Side-chain swaps in a minibinder against fungal glutaredoxin-5

The binder covered a surface of helices and loops on fungal mitochondrial monothiol glutaredoxin-5, where exposed phenylalanine, isoleucine and proline side chains lay among acidic and basic residues.

Target sequence: MFARAGLRTLLAQRRSLSDEARKLIDDAVNKNTLVVFMKGSPEAPQCGFSRAVCQILEVQGVPREKIMSFNCLEDPELREGIKEYSDWPTIPQVYVKGEFVGGCDIMISMHQSGELEKLLVAEGLAEELPPLAEEK

Starting binder, 89 residues: GGEVEREYLGPNDVERELEIIRKEVEEDLEGVRSILVEVTEEEAREGLKEIKRLAEKYKGRFEFIIDVDENLKTGRYYIQVLIMPKESQ

The two are predicted to dock like this:
């Protein structure tokens, strides 16, 4: 037989997720509008970066029940797998409508620019904030 | 990049990033600073010592959030630092 599939499969497994693990992550991020892979949970974040992401979502008015979270500290395969899935090397990671938005630094940048509010409002995750309502 | 910049992991000099952090906190720069640097294990230990020193020294003016992510498959380390000014009155 003529299978190069064995060699390519071995190389793929050395550098990326198994097909099964990729499918599970893919299903999770596409089944839920807002997904956060983090250290801990929104109720009990276990690193400052995960806490910051949750705080940004709270400030933006995202209800807690709309946040599907996965605690990567409980699942080392998920912790490393999500990094390969996204090609982003750190936790936390935020997904909206199946698309990787970014980690904590991107969330802060989008929060500061107003782009995060636009995204969250467009996807029904938050209500639009009044313009010029920062003082008071 | 694009309009919303995704962080790209490129070669970083941890000592250069530490110098940037030192300047920002010493000059009382406004705004939030986020730093992600790819490091060796030794650089992570050395970098964390200095970052923690700065965090303690300036804890009255800045909040530092510091985390190190280890990739168990590649052996790479990543220092994440977020520096936020505390409320001013």
């Amino acid at each position: 037989m003529f299978a190069r599939a064995g060699l390519r499969t071995l190389l793929a497994q050395r550098r990326s997720l198994s097909d099964e693990a990729r499918k599970l992550i893919d299903d999770a991020v596409n089944k839920n509008t807002l997904v956060v892979f983090m250290k801990g949970s929104p109720e009990a974040p276990q690193c400052g970066f995960s806490r910051a992401v949750c705080q940004i979502l709270e400030v933006q008015g995202v209800p807690r029940e709309k946040i599907m979270s996965f605690n990567c500290l409980e699942d080392p395969e998920l912790r490393e797998g999500i990094k390969e899935y996204s090609d982003w090397p750190t936790i936390p990671q935020v997904y909206v409508k199946g698309e990787f938005v970014g980690g904590c630094d991107i969330m802060i940048s989008m929060h500061q620019s107003g782009e995060l509010e636009k995204l969250l409002v467009a996807e029904g995750l938050a209500e639009e904030l009044p313009p010029l309502a920062e003082e008071k | 990049g694009g309009e919303v910049e995704r962080e790209y992991l490129g070669p970083n000099d941890v000592e250069r990033e530490l110098e940037i952090i030192r300047k920002e906190v010493e000059e009382d720069l406004e705004g939030v600073r986020s730093i992600l640097v790819e490091v060796t294990e030794e650089e992570a230990r050395e970098g964390l010592k200095e970052i923690k020193r700065l965090a303690e020294k300036y804890k009255g003016r800045f909040e530092f959030i510091i985390d190190v992510d280890e990739n168990l498959k590649t052996g790479r380390y990543y220092i994440q630092v977020l520096i936020m000014p505390k409320e001013s009155q």

The binder met this surface mainly with its strands. Its Ile65, Gln80 and Leu82 gathered around target Phe49, while its Asp67 and Asp69 formed salt bridges with target Lys39. All structures and changes in binding described here were computed, and none was checked by experiment. Each design was made from, and compared with, the best one so far, called the template.

1. E17N ranked higher than the start and became the template. Position 17 lay in the binder's first helix, and neither glutamate nor asparagine kept any contact with the target. The swap removed a negative charge, but the contacts did not explain the gain.

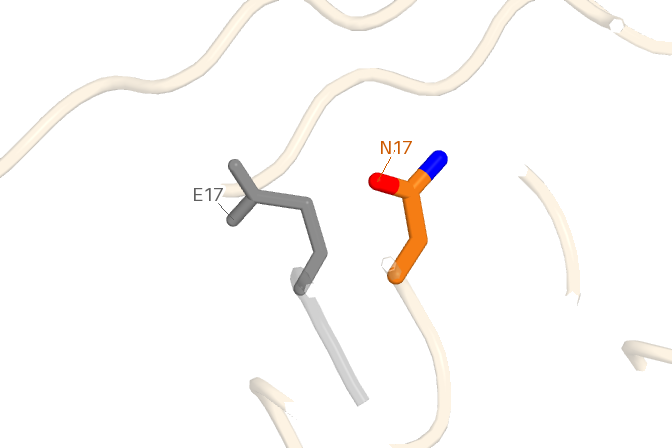
E17N, with no target residue near enough to draw; close-ups show old side chains in gray, new ones in orange and target residues in blue. The close-ups each come from a single predicted structure, whose polar contacts are dashed; only those that persist from model to model count as bonds in the text.

2. With D67E, in strand 3, the design ranked lower. Glutamate kept aspartate's salt bridge to target Lys39 and its packing against Cys47 and Phe49, but binder Gln80 lost its hydrogen bond to the backbone of target Ile91. Since the charge was unchanged, the extra methylene may have shifted the fit.

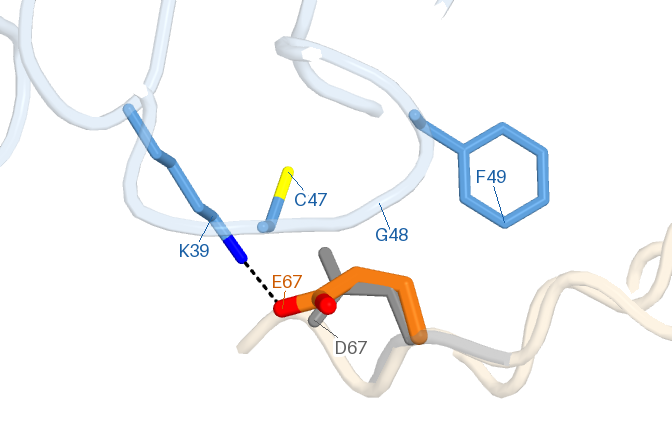
D67E beside target Lys39, Cys47, Gly48 and Phe49.

3. The loop swaps G2E, G60D and L72K together ranked far lower. Binder Leu72 had rested against target Arg79 and Glu80, with a backbone hydrogen bond to the latter; lysine kept only the Glu80 packing. Position 2 lost a glancing contact with target Gln112, and position 60 made none either way. No single swap could be blamed.

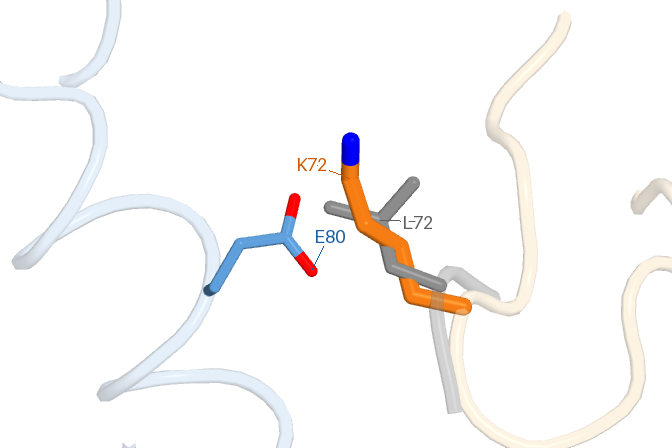
L72K near target Glu80, with the old binder overlaid on the new pose.

4. T74E ranked lower. Neither side chain at this loop position engaged the target steadily, but nearby binder Leu72 lost its backbone hydrogen bond to target Glu80. The added charge may have unsettled a loop lying close to acidic target residues.

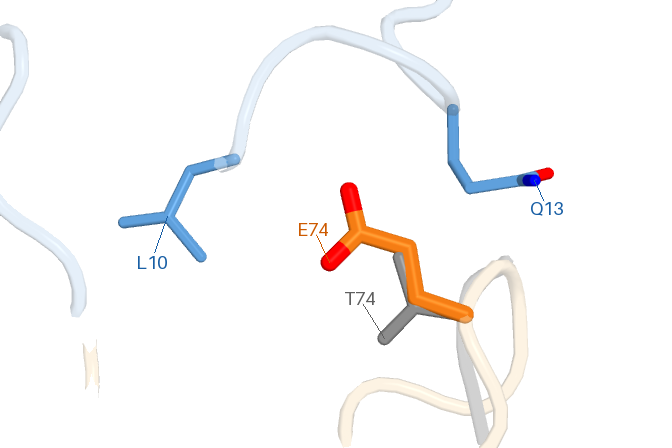
T74E with target Leu10 and Gln13, the old binder overlaid on the new pose.

5. Combining V4D, S34N and I66L gave a design that ranked far lower. In strand 1, binder Val4 had leaned on target Ile108 and Ser109, contacts that aspartate gave up. Binder Asn34 preserved serine's hydrogen bond to target Asp105, and position 66 still only grazed target Phe49. Hydrogen bonds to target Glu80 and Ile91 also disappeared. Putting a charge beside a hydrophobic side chain was a plausible cause, though not isolated.

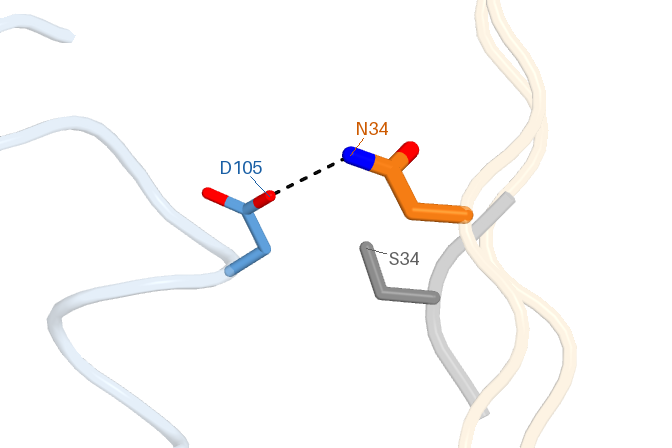
S34N beside target Asp105.

6. L82P, in strand 4, ranked far lower. The leucine had spanned target Phe49 and Ile108; with proline, the binder could not be placed reliably. Proline lacks both leucine's reach and the backbone NH used in strand pairing, so the fold may have suffered along with the packing.

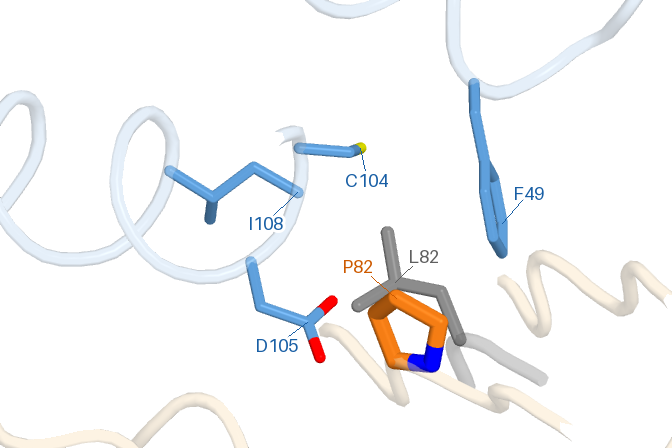
L82P with target Phe49, Cys104, Asp105 and Ile108.

7. The design carrying L18V, T40P and N71F ranked far higher and became the template. In strand 3, binder Asn71 had only brushed target Glu80 and Lys83, whereas phenylalanine settled against Lys83, Glu84 and Pro89. An aromatic ring suits proline and the aliphatic stems of charged residues. Binder Asp69 and Lys73 gained salt bridges to target Lys39 and Asp87, respectively, although some contact with target Thr90 was lost. Positions 18 and 40 stayed out of the interface, making Phe71 the likeliest, but unproven, contributor.

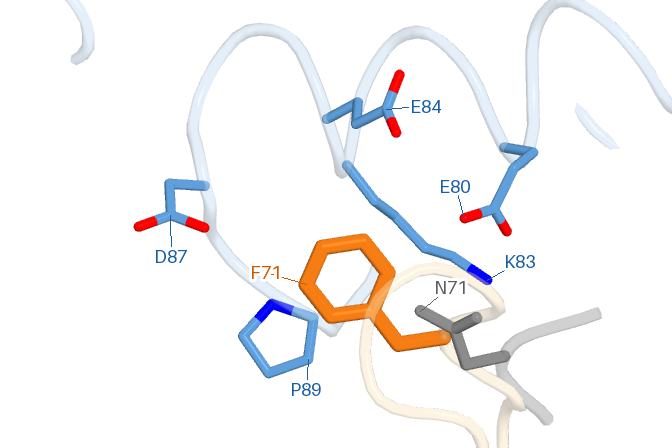
N71F among target Glu80, Lys83, Glu84, Asp87 and Pro89.

8. L36V, D69N and Y78I ranked far lower as a set. Binder Asp69 had paired with target Lys39, Arg79 and Lys83; neutral asparagine lost these salt bridges and lay against target Thr90. Binder Ile78 gave up tyrosine's packing on target Pro89, while position 36 remained marginal. Leaving the basic cluster without that counter-charge probably contributed.

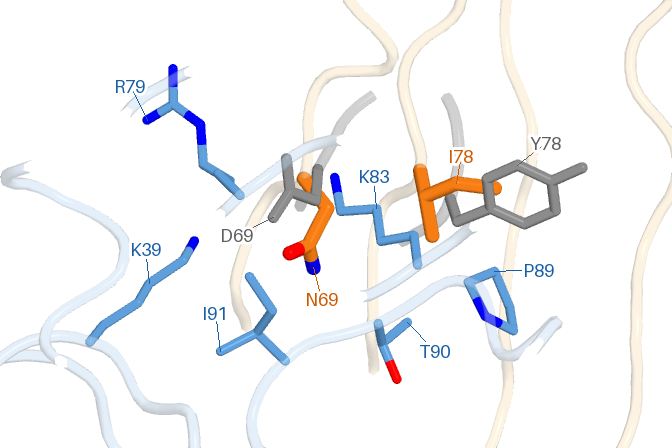
D69N and Y78I with target Lys39, Arg79, Lys83, Pro89, Thr90 and Ile91.

9. After A44V, in helix 2, the design ranked lower. Neither residue held a contact with the target, and binder Asp69 even gained contacts with target Thr90 and Ile91. The interface offered no clear explanation.

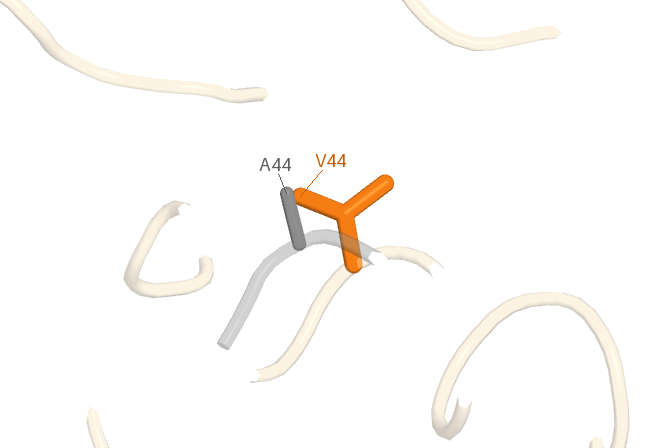
A44V, with no target residue close enough to draw.

10. Together, V32T, L72Y and Q80R ranked far lower. In strand 4, binder Gln80 had fitted against target Phe49 and Thr90 and hydrogen-bonded to the Ile91 backbone. Arginine stayed on Phe49 but bonded to Thr90 instead, perhaps being too long for the original arrangement. Binder Tyr72 retained leucine's contacts with target Glu80, and position 32 lost a faint touch on target Gln112. The effects could not be separated.

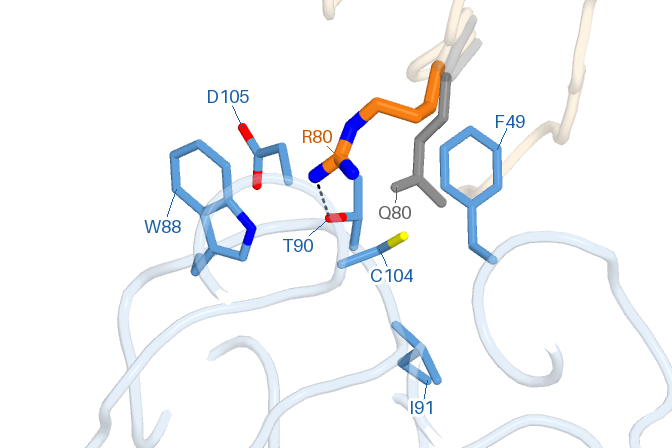
Q80R with target Phe49, Trp88, Thr90, Ile91, Cys104 and Asp105.

11. R6E, I65L and F71D also ranked far lower. In strand 1, binder Arg6 had formed a salt bridge with target Asp105; glutamate set like charges side by side. Binder Asp71 did the same near target Glu80 and forfeited the ring's packing, while binder Leu65 still covered target Gly48 and Phe49. Repulsion at either site could have contributed.

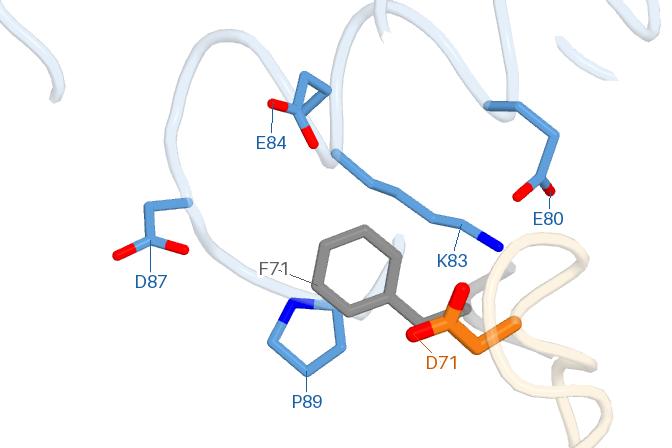
F71D among target Glu80, Lys83, Glu84, Asp87 and Pro89.

12. With E7I, P11E and L72K, the design ranked higher, and all three swaps entered the template. Positions 7 and 11 had no lasting target contact before or after. Binder Lys72 kept leucine's packing and backbone hydrogen bond with target Glu80. Its charge may have suited that acidic neighbour, but no salt bridge appeared, and the contacts left the gain unexplained. L72K had also been in design 3, so its company evidently mattered.

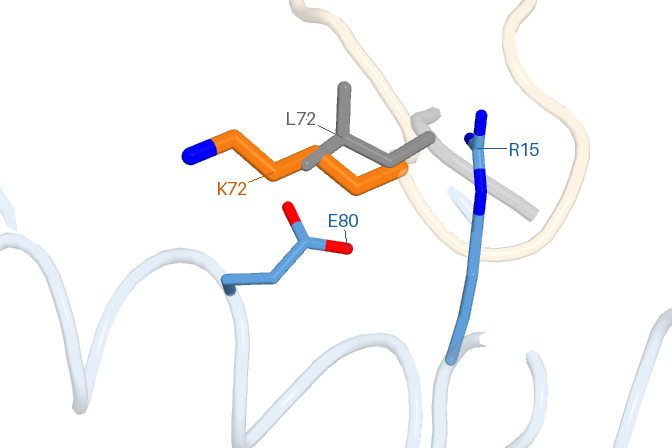
L72K with target Arg15 and Glu80.

13. F71D on its own ranked lower. Packing against target Lys83, Glu84 and Pro89 gave way to a carboxylate near target Glu80, and the salt bridges from binder Asp69 to target Lys39 and binder Lys73 to target Asp87 were lost. Both had arrived in design 7, suggesting that the ring helped seat its neighbours.

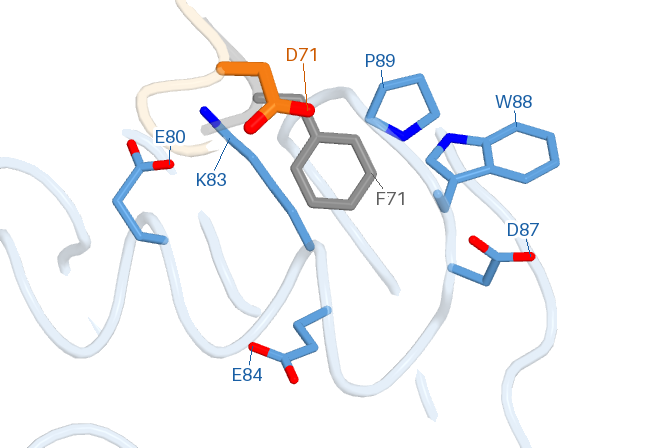
F71D with target Glu80, Lys83, Glu84, Asp87, Trp88 and Pro89.

14. The combination of G2D, L36F and K73N ranked far lower. Asparagine could not maintain binder Lys73's salt bridge to target Asp87, and position 2 lost its backbone hydrogen bond to target Gln112. Binder Phe36 reached target Thr90, but binder Val4 and Arg6 lost packing on target Ile108 and Asp105. The losses were too dispersed to assign to one swap.

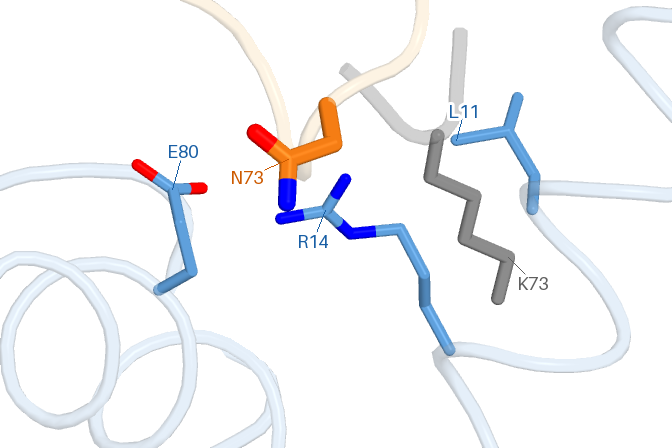
K73N with target Leu11, Arg14 and Glu80, the old binder overlaid on the new pose.

15. I65P, D67E and E70D, all in strand 3, ranked far lower. In the template, these positions had supplied packing on target Gly48 and Phe49, a salt bridge to Lys39 and a backbone hydrogen bond to Lys83. No dependable pose emerged for the variant. Proline may have disrupted the strand, though D67E alone had already ranked lower.

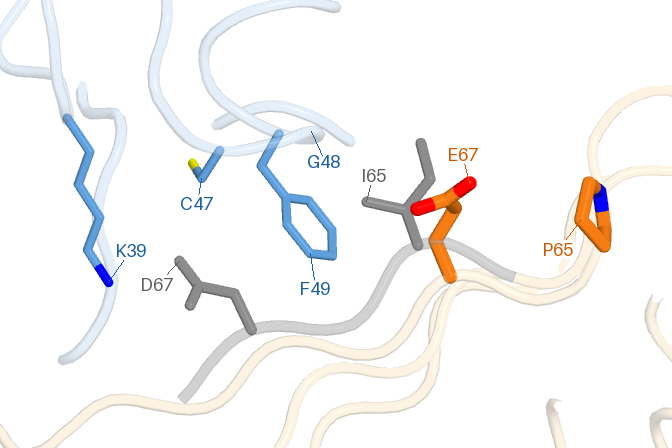
D67E and I65P overlaid on the earlier design's pose, with target Lys39, Cys47, Gly48 and Phe49.

16. With D67Q, D69W and F71Q, the design ranked far lower, and its placement on the target was uncertain. The swaps removed the acids facing target Lys39, Arg79 and Lys83, along with the ring against target Pro89. Lost charge pairing, lost packing and tryptophan's bulk were all possible causes.

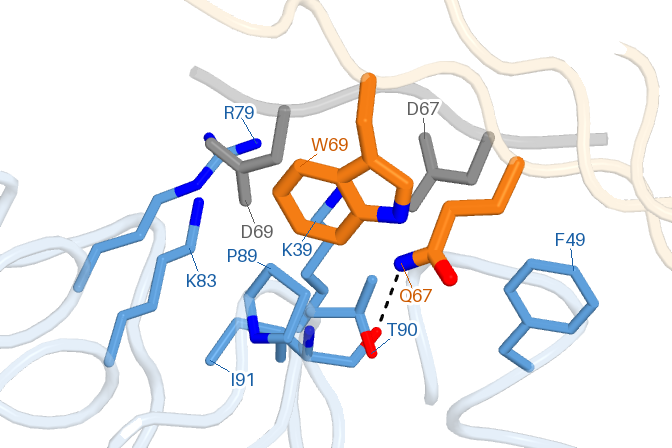
D69W and D67Q with target Lys39, Phe49, Arg79, Lys83, Pro89, Thr90 and Ile91.

Design 12 was the best overall, ranking far higher than the start, with a confidently predicted interface. It carried E7I, P11E, E17N, L18V, T40P, N71F and L72K.

Final sequence: GGEVERIYLGENDVERNVEIIRKEVEEDLEGVRSILVEVPEEEAREGLKEIKRLAEKYKGRFEFIIDVDEFKKTGRYYIQVLIMPKESQ

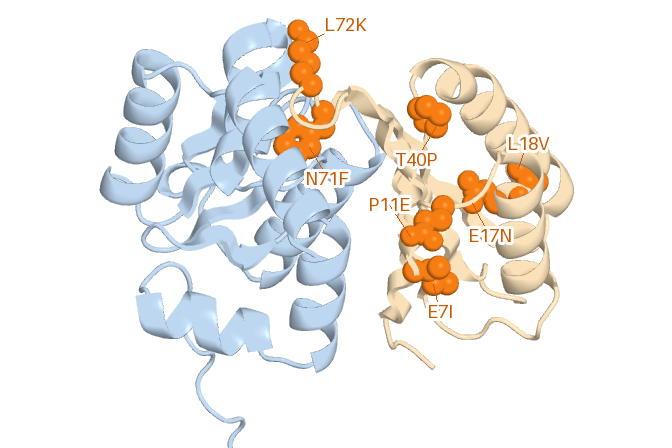
The final complex, with the target pale blue, the binder pale orange and side chains differing from the start as orange spheres.

The predictions favored a binder that covered target Phe49 and Ile108 with aliphatic side chains, here Val4, Ile65 and Leu82, while its Gln80 reached the backbone of target Ile91. Along strand 3, they favored short acids at 67 and 69 facing the target's Lys39, Arg79 and Lys83 cluster, and a phenylalanine at 71 against target Lys83, Glu84 and Pro89. Basic residues at binder positions 6 and 73 complemented target Asp105 and Asp87.

Single swaps supported the preferences at 67, 71 and 82; the others rested on modelled contacts and combined swaps. The changes to avoid, by these predictions, were proline in the contacting strands, a longer acid at 67, loss of the paired charges, and new acids near target Glu80 or Asp105.